Student: Which surface of the target, a YncE family protein, does this antibody Fv cover?

The target is: MIFYNAALKHLYVAVGNPGVIDIFDTEKLECIETVTTEAGAHTLAFDPSQNKVYAFLPQSHRAAAFIDQN

The starting design is: VH: QVQLQESGGGLVQPRGSLKLSCAASGFTFRYFEMNWVRQAPGKGLEWVARIANIAHGGATYYADSVRDRFTISRDDSQSMLYLQMNNLKTEDTGIYYCVRSLIFFLFAYWGQGTTLTVSS VL: DIQLTQSPSSLAVSAGEKVTMNCKSSQNLYNEDFGRNLLAWYRQKPGQSPKLLIYWANKRYSGVPDRFTGSGSGTDFTLTISSVQAEDLAVYYCKQDTTSTTFGGGTKLEIK

Tutor: It covers a largely hydrophobic patch of strands and adjoining loops, including target Ile2, Tyr4, Leu11, Phe24 and Leu29. All structures and binding effects here are predicted, not measured. HC and LC mark the binder's heavy and light chains, each numbered sequentially. Each candidate is compared with the working design, the best so far.

Student: Does HC L106E/LC F34I hold the target as well as the start?

Tutor: No, it is predicted to hold far less well, with no reliable pose. HC Leu106 lay against target Leu29, and LC Phe34 against target Tyr4, Leu11 and Thr26. A charge beside leucine and a lost ring could both hurt.

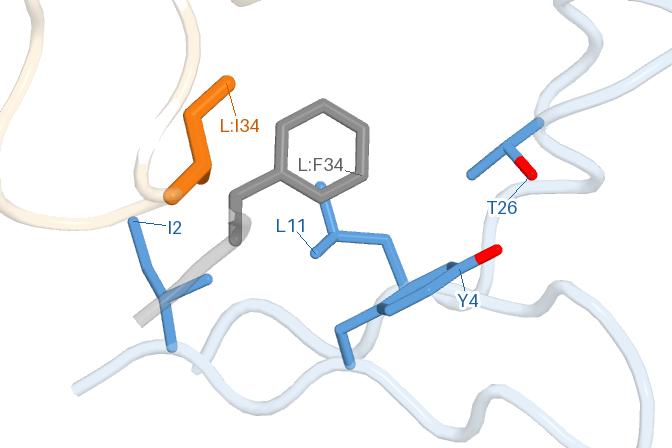
LC F34I near target Tyr4, Leu11 and Thr26, with the old side chain gray, the new orange and target residues blue. The close-ups each come from a single predicted structure, whose polar contacts are dashed; the description keeps to bonds found in a majority of the models.

Student: Does LC N31K/R36N tend to improve or spoil binding?

Tutor: It badly spoils predicted binding, leaving the placement uncertain. LC Asn31 only grazed target Ile2, and LC Arg36 target Tyr4, so these contacts don't explain the loss.

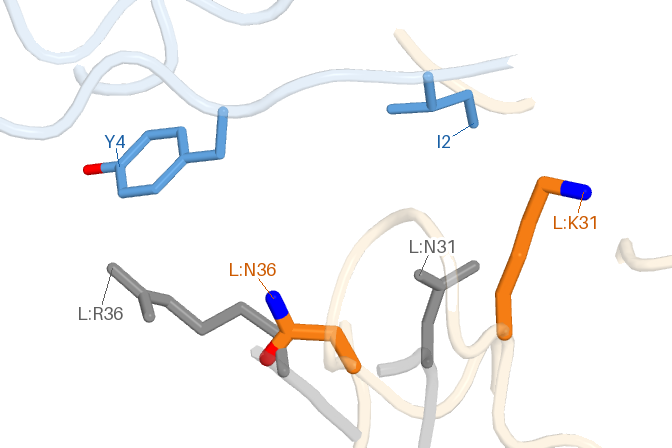
LC N31K/R36N beside target Ile2 and Tyr4.

Student: Does HC I103R/LC N31H impair binding?

Tutor: Yes, severely in the prediction, and no trustworthy pose emerges. HC Ile103 nestled against target Phe24 and Leu29, probably a poor place for arginine's charge, though the LC swap may contribute.

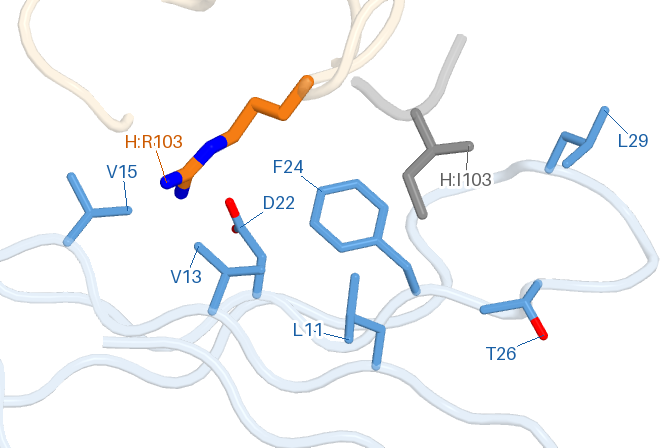
HC I103R laid onto the earlier pose, near target Phe24 and Leu29.

Student: Does HC L102Y/LC Y55R hold on as well?

Tutor: No, its modelled grip is far weaker and its position unclear. Both original residues touched target Leu29, which may tolerate neither extra bulk nor a nearby charge.

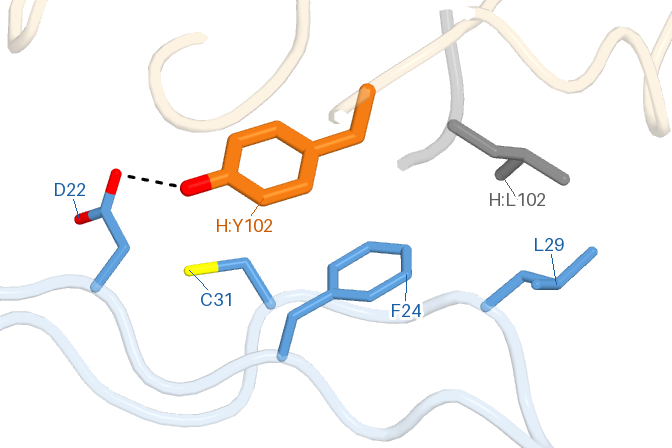
HC L102Y near target Phe24 and Leu29.

Student: Is HC L106M/LC Y55D a help or a hindrance?

Tutor: A major hindrance to predicted binding, with no settled pose. Both positions again bordered target Leu29. Methionine stays hydrophobic, so I suspect the aspartate more, but neither swap appears alone.

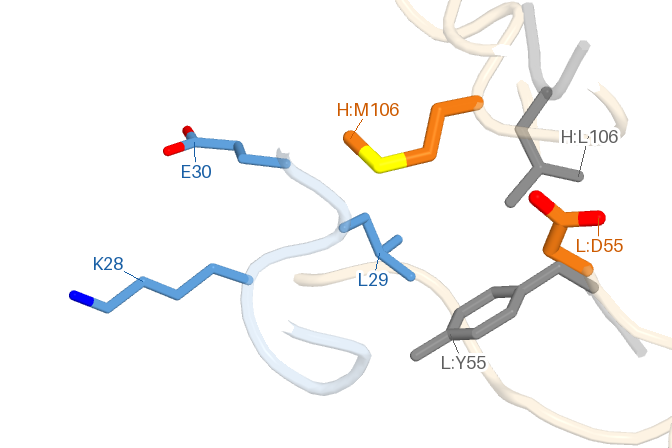
HC L106M/LC Y55D laid onto the earlier pose, near target Leu29.

Student: Does binding suffer with HC G57R/L102Y/LC W56F/Y61W?

Tutor: Yes, greatly, in a prediction that cannot place the binder reliably. HC Gly57 brushed target Pro18. The other residues surrounded target Leu29, with LC Trp56 also reaching target Thr26. Resizing them together may disrupt that fit.

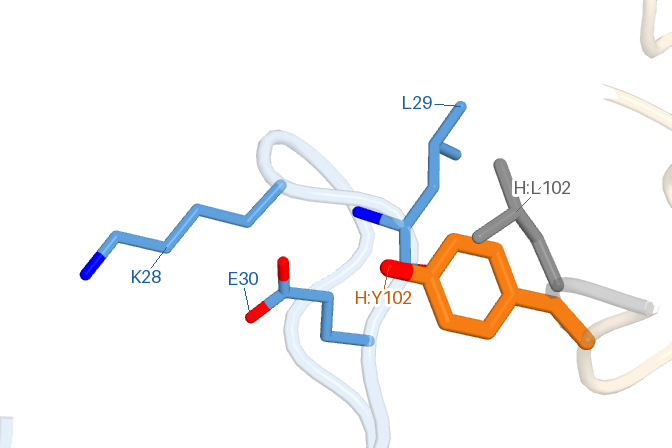
HC L102Y laid onto the earlier pose, near target Lys28, Leu29 and Glu30.

Student: Does LC Y55W/Y61S keep its hold?

Tutor: No, the computed hold is much poorer, without a dependable pose. Both tyrosines leaned on target Leu29. Enlarging one ring and removing the other may leave it badly enclosed.

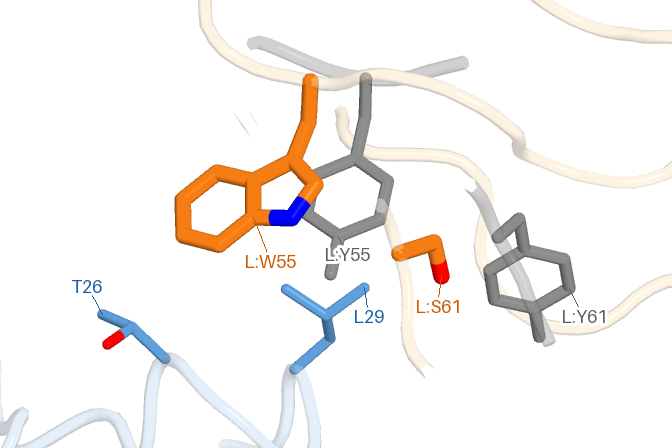
LC Y55W/Y61S near target Thr26 and Leu29.

Student: Does HC H56F/F104N improve or spoil binding?

Tutor: It spoils predicted binding badly, and the docking becomes uncertain. HC His56 touched target Val15 and Val20 and hydrogen-bonded to target Asp22, a bond phenylalanine cannot make. HC Phe104 covered target Ile2 and Leu11, unpromising neighbours for polar asparagine.

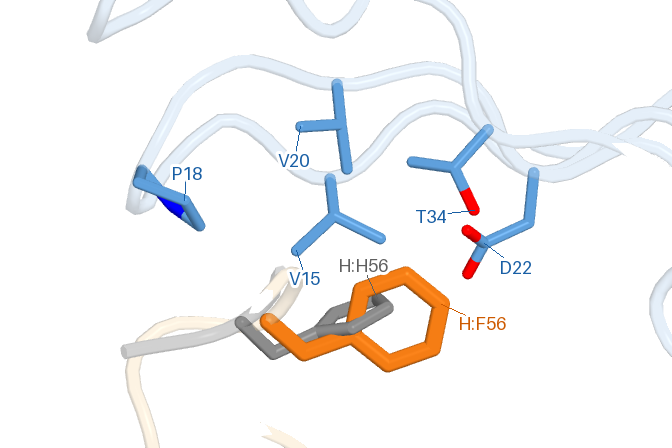
HC H56F laid onto the earlier pose, near target Val15, Val20 and Asp22.

Student: Does HC L102S/LC N31S weaken binding?

Tutor: Yes, sharply by prediction, with no convincing pose. Serine may be too short to reach target Leu29 as HC Leu102 did. LC Asn31 had little contact to lose.

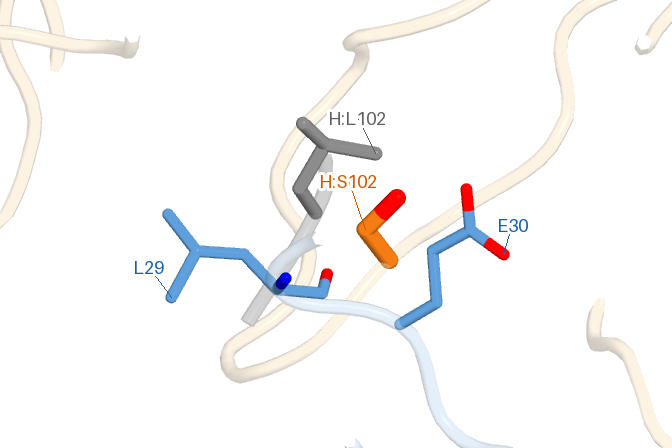
HC L102S beside target Leu29 and Glu30.

Student: Does HC A55L/H56V hold on as before?

Tutor: No, it is expected to hold far less well, and its placement is doubtful. Valine cannot replace the histidine's bond to target Asp22, and leucine adds bulk where HC Ala55 met target Thr34. The start remains the working design.

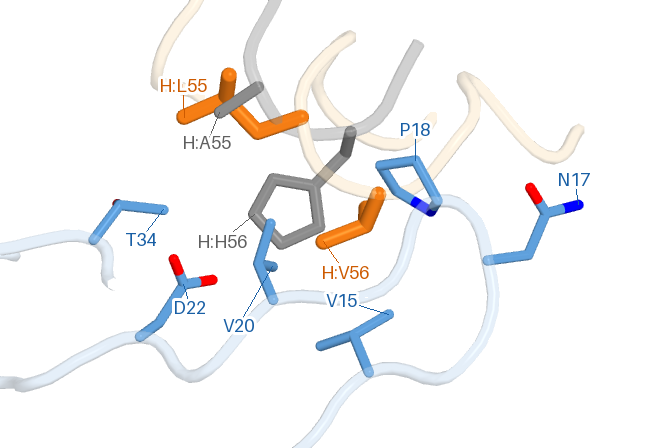
HC A55L/H56V near target Val20, Asp22 and Thr34.

Student: Which way does HC A55K/LC D33G move binding?

Tutor: It improves predicted binding and becomes the working design. HC Lys55 keeps alanine's contact with target Thr34. LC Asp33 rested on target Ile2, whereas Gly33 makes a backbone-to-backbone hydrogen bond with target Tyr4. Glycine's flexibility may let the loop approach that strand, though the swaps share the credit.

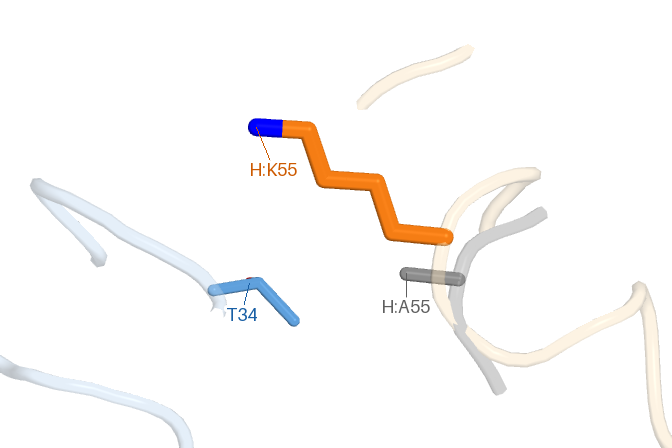
HC A55K beside target Thr34.

Student: Does LC G33S/F34Y impair binding?

Tutor: Yes, the modelled loss is large, and no clear pose remains. Serine may disfavour the shape that let LC Gly33 bond to target Tyr4, while tyrosine brings a hydroxyl to the ring lying against target Leu11.

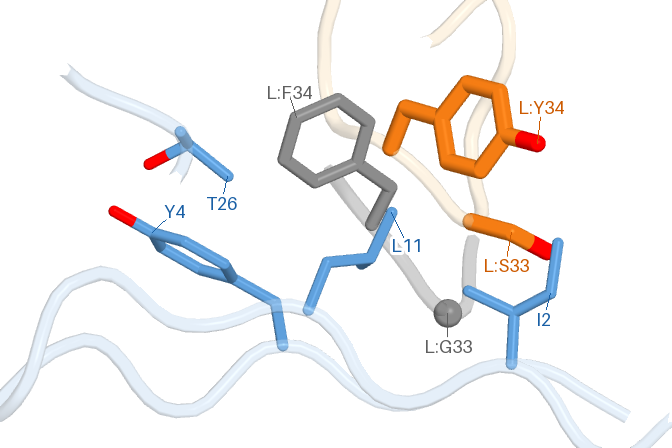
LC G33S/F34Y near target Ile2, Tyr4, Leu11 and Thr26.

Student: Does HC H56Y/LC G33W hold as well as the working design?

Tutor: No, far less well in the prediction, with an unresolved pose. Tyrosine can hydrogen-bond but may be too long for histidine's place by target Asp22. Tryptophan could obstruct the backbone approach to target Tyr4.

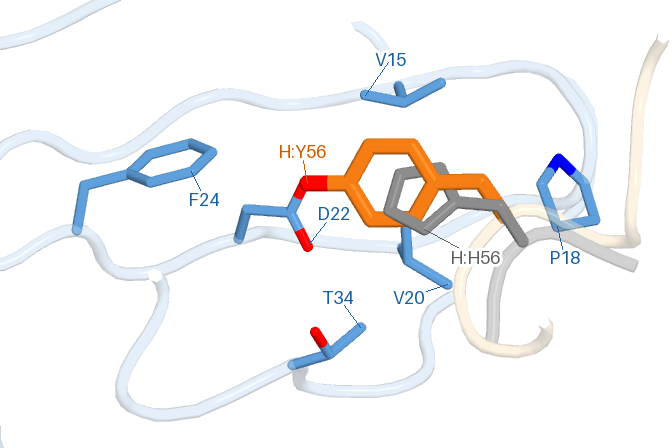
HC H56Y laid onto the earlier pose, near target Val15, Val20 and Asp22.

Student: Does HC F32Y/F104L help or harm binding?

Tutor: It helps predicted binding, and both swaps are carried forward. HC Phe32 had no stable contact, but Tyr32 hydrogen-bonds to target Glu30, and the unchanged HC Arg100 gains a salt bridge to that glutamate. HC Leu104 keeps target Leu11 while giving up target Ile2. The polar contacts plausibly drive the gain, though neither swap is isolated.

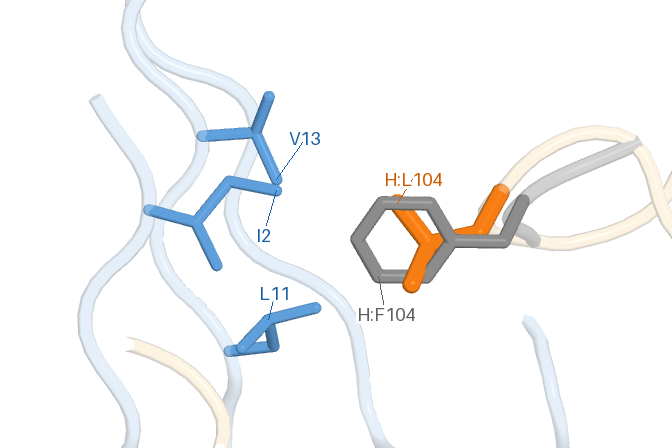
HC F104L near target Ile2, Leu11 and Val13.

Student: Is binding impaired by HC Y32R/L102Y/I103M/LC F34L?

Tutor: Yes, heavily as computed, with no credible pose. These swaps replace the tyrosine bonded to target Glu30 and reshape the packing over target Leu11, Phe24 and Leu29. Every candidate with HC Tyr102 has fared badly, but always alongside other swaps.

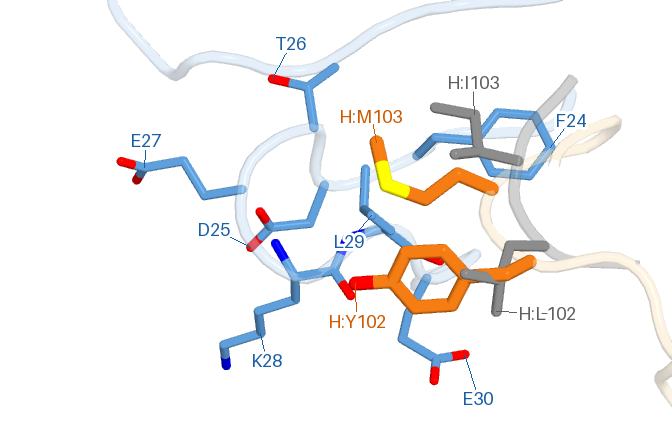
HC L102Y/I103M laid onto the earlier pose, near target Phe24, Leu29 and Glu30.

Student: Does HC Y32A/LC F34G hold on as well?

Tutor: No, it is predicted to hold less well, though it keeps a pose. Target Glu30 loses both its hydrogen bond and its salt bridge, and HC Leu104 leaves target Leu11. LC Gly34 trades ring packing for a backbone hydrogen bond with target Ile2. LC Asn31 settles against target Ile2, and LC Arg36 against target Tyr4 and Leu11, perhaps partly compensating.

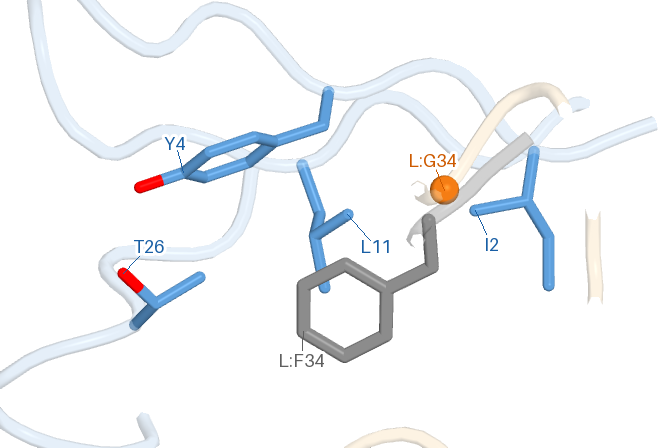
LC F34G near target Ile2, Tyr4, Leu11 and Thr26.

Student: Does HC E33H/L102Q/LC N31E/D97N improve or spoil binding?

Tutor: It improves modelled binding and takes over as the working design. Where HC Leu102 packed against target Leu29, Gln102 hydrogen-bonds to that residue's backbone. Glutamine may offer a reach and polarity that serine and tyrosine don't match. LC Glu31 now rests on target Ile2, which asparagine only skimmed. HC position 33 and LC position 97 make no lasting contact before or after, and no single swap can claim the gain.

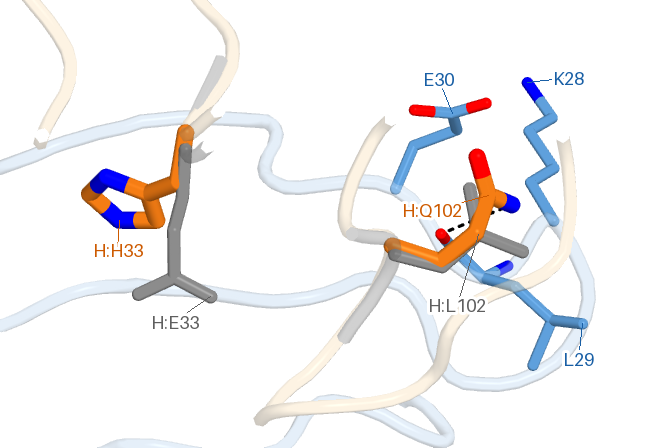
HC E33H/L102Q near target Lys28, Leu29 and Glu30.

Student: Does HC H56M/LC R36H impair binding?

Tutor: Yes, predicted binding falls steeply. HC Met56 still touches target Pro18 and Val20, but loses target Val15 and the bond to target Asp22, suggesting that packing cannot replace histidine's polar role. LC His36 loses arginine's faint contact with target Tyr4. HC Tyr32 and Arg100 also let go of target Glu30.

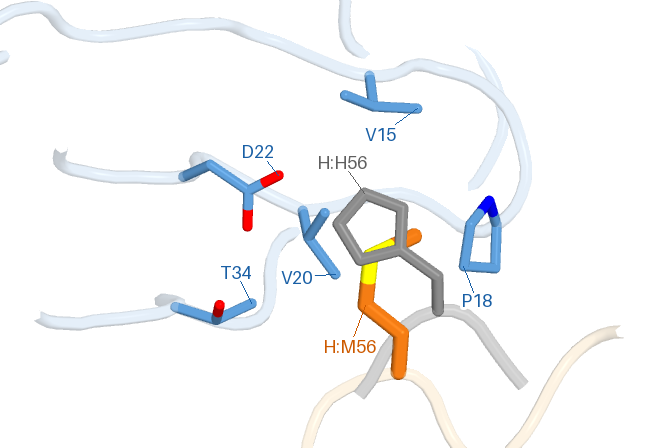
HC H56M near target Val15, Pro18, Val20 and Asp22.

Student: Which design is best overall?

Tutor: The one carrying HC F32Y/E33H/A55K/L102Q/F104L/LC N31E/D33G/D97N. It is predicted to bind far better than the start, with a confidently modelled interface.

Its sequence is: VH: QVQLQESGGGLVQPRGSLKLSCAASGFTFRYYHMNWVRQAPGKGLEWVARIANIKHGGATYYADSVRDRFTISRDDSQSMLYLQMNNLKTEDTGIYYCVRSQILFLFAYWGQGTTLTVSS VL: DIQLTQSPSSLAVSAGEKVTMNCKSSQNLYEEGFGRNLLAWYRQKPGQSPKLLIYWANKRYSGVPDRFTGSGSGTDFTLTISSVQAEDLAVYYCKQNTTSTTFGGGTKLEIK

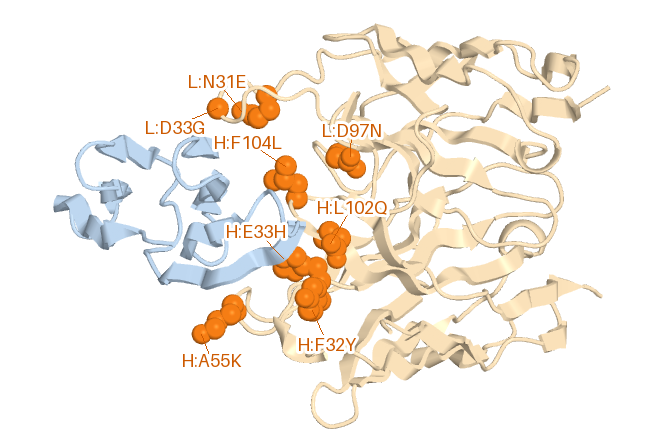
The final complex, with the target pale blue, the binder pale orange and side chains that differ from the start as orange spheres.

Student: So what does this target want from a binder?

Tutor: The predictions favor hydrophobic packing edged with well-placed polar bonds. Aliphatic HC Ile103 and Leu104 cover target Leu11, with Ile103 extending to target Phe24, Thr26 and Leu29. Aromatic LC Tyr55, Trp56 and Tyr61 surround target Leu29, and LC Phe34 covers target Tyr4, Leu11 and Thr26.

Around that core, they favor HC His56 bonding to target Asp22, HC Tyr32 and Arg100 holding target Glu30, and backbone bonds from HC Gln102 to target Leu29 and from flexible LC Gly33 to target Tyr4. HC Lys55 and LC Glu31 add packing against target Thr34 and Ile2.

Since swaps always came in groups, each preference is an inference. Still, the predictions argue against putting charges at HC positions 103 and 106 or LC position 55, resizing the rings around target Leu29, adding a side chain to LC Gly33, or replacing LC Phe34, HC Tyr32 or HC His56.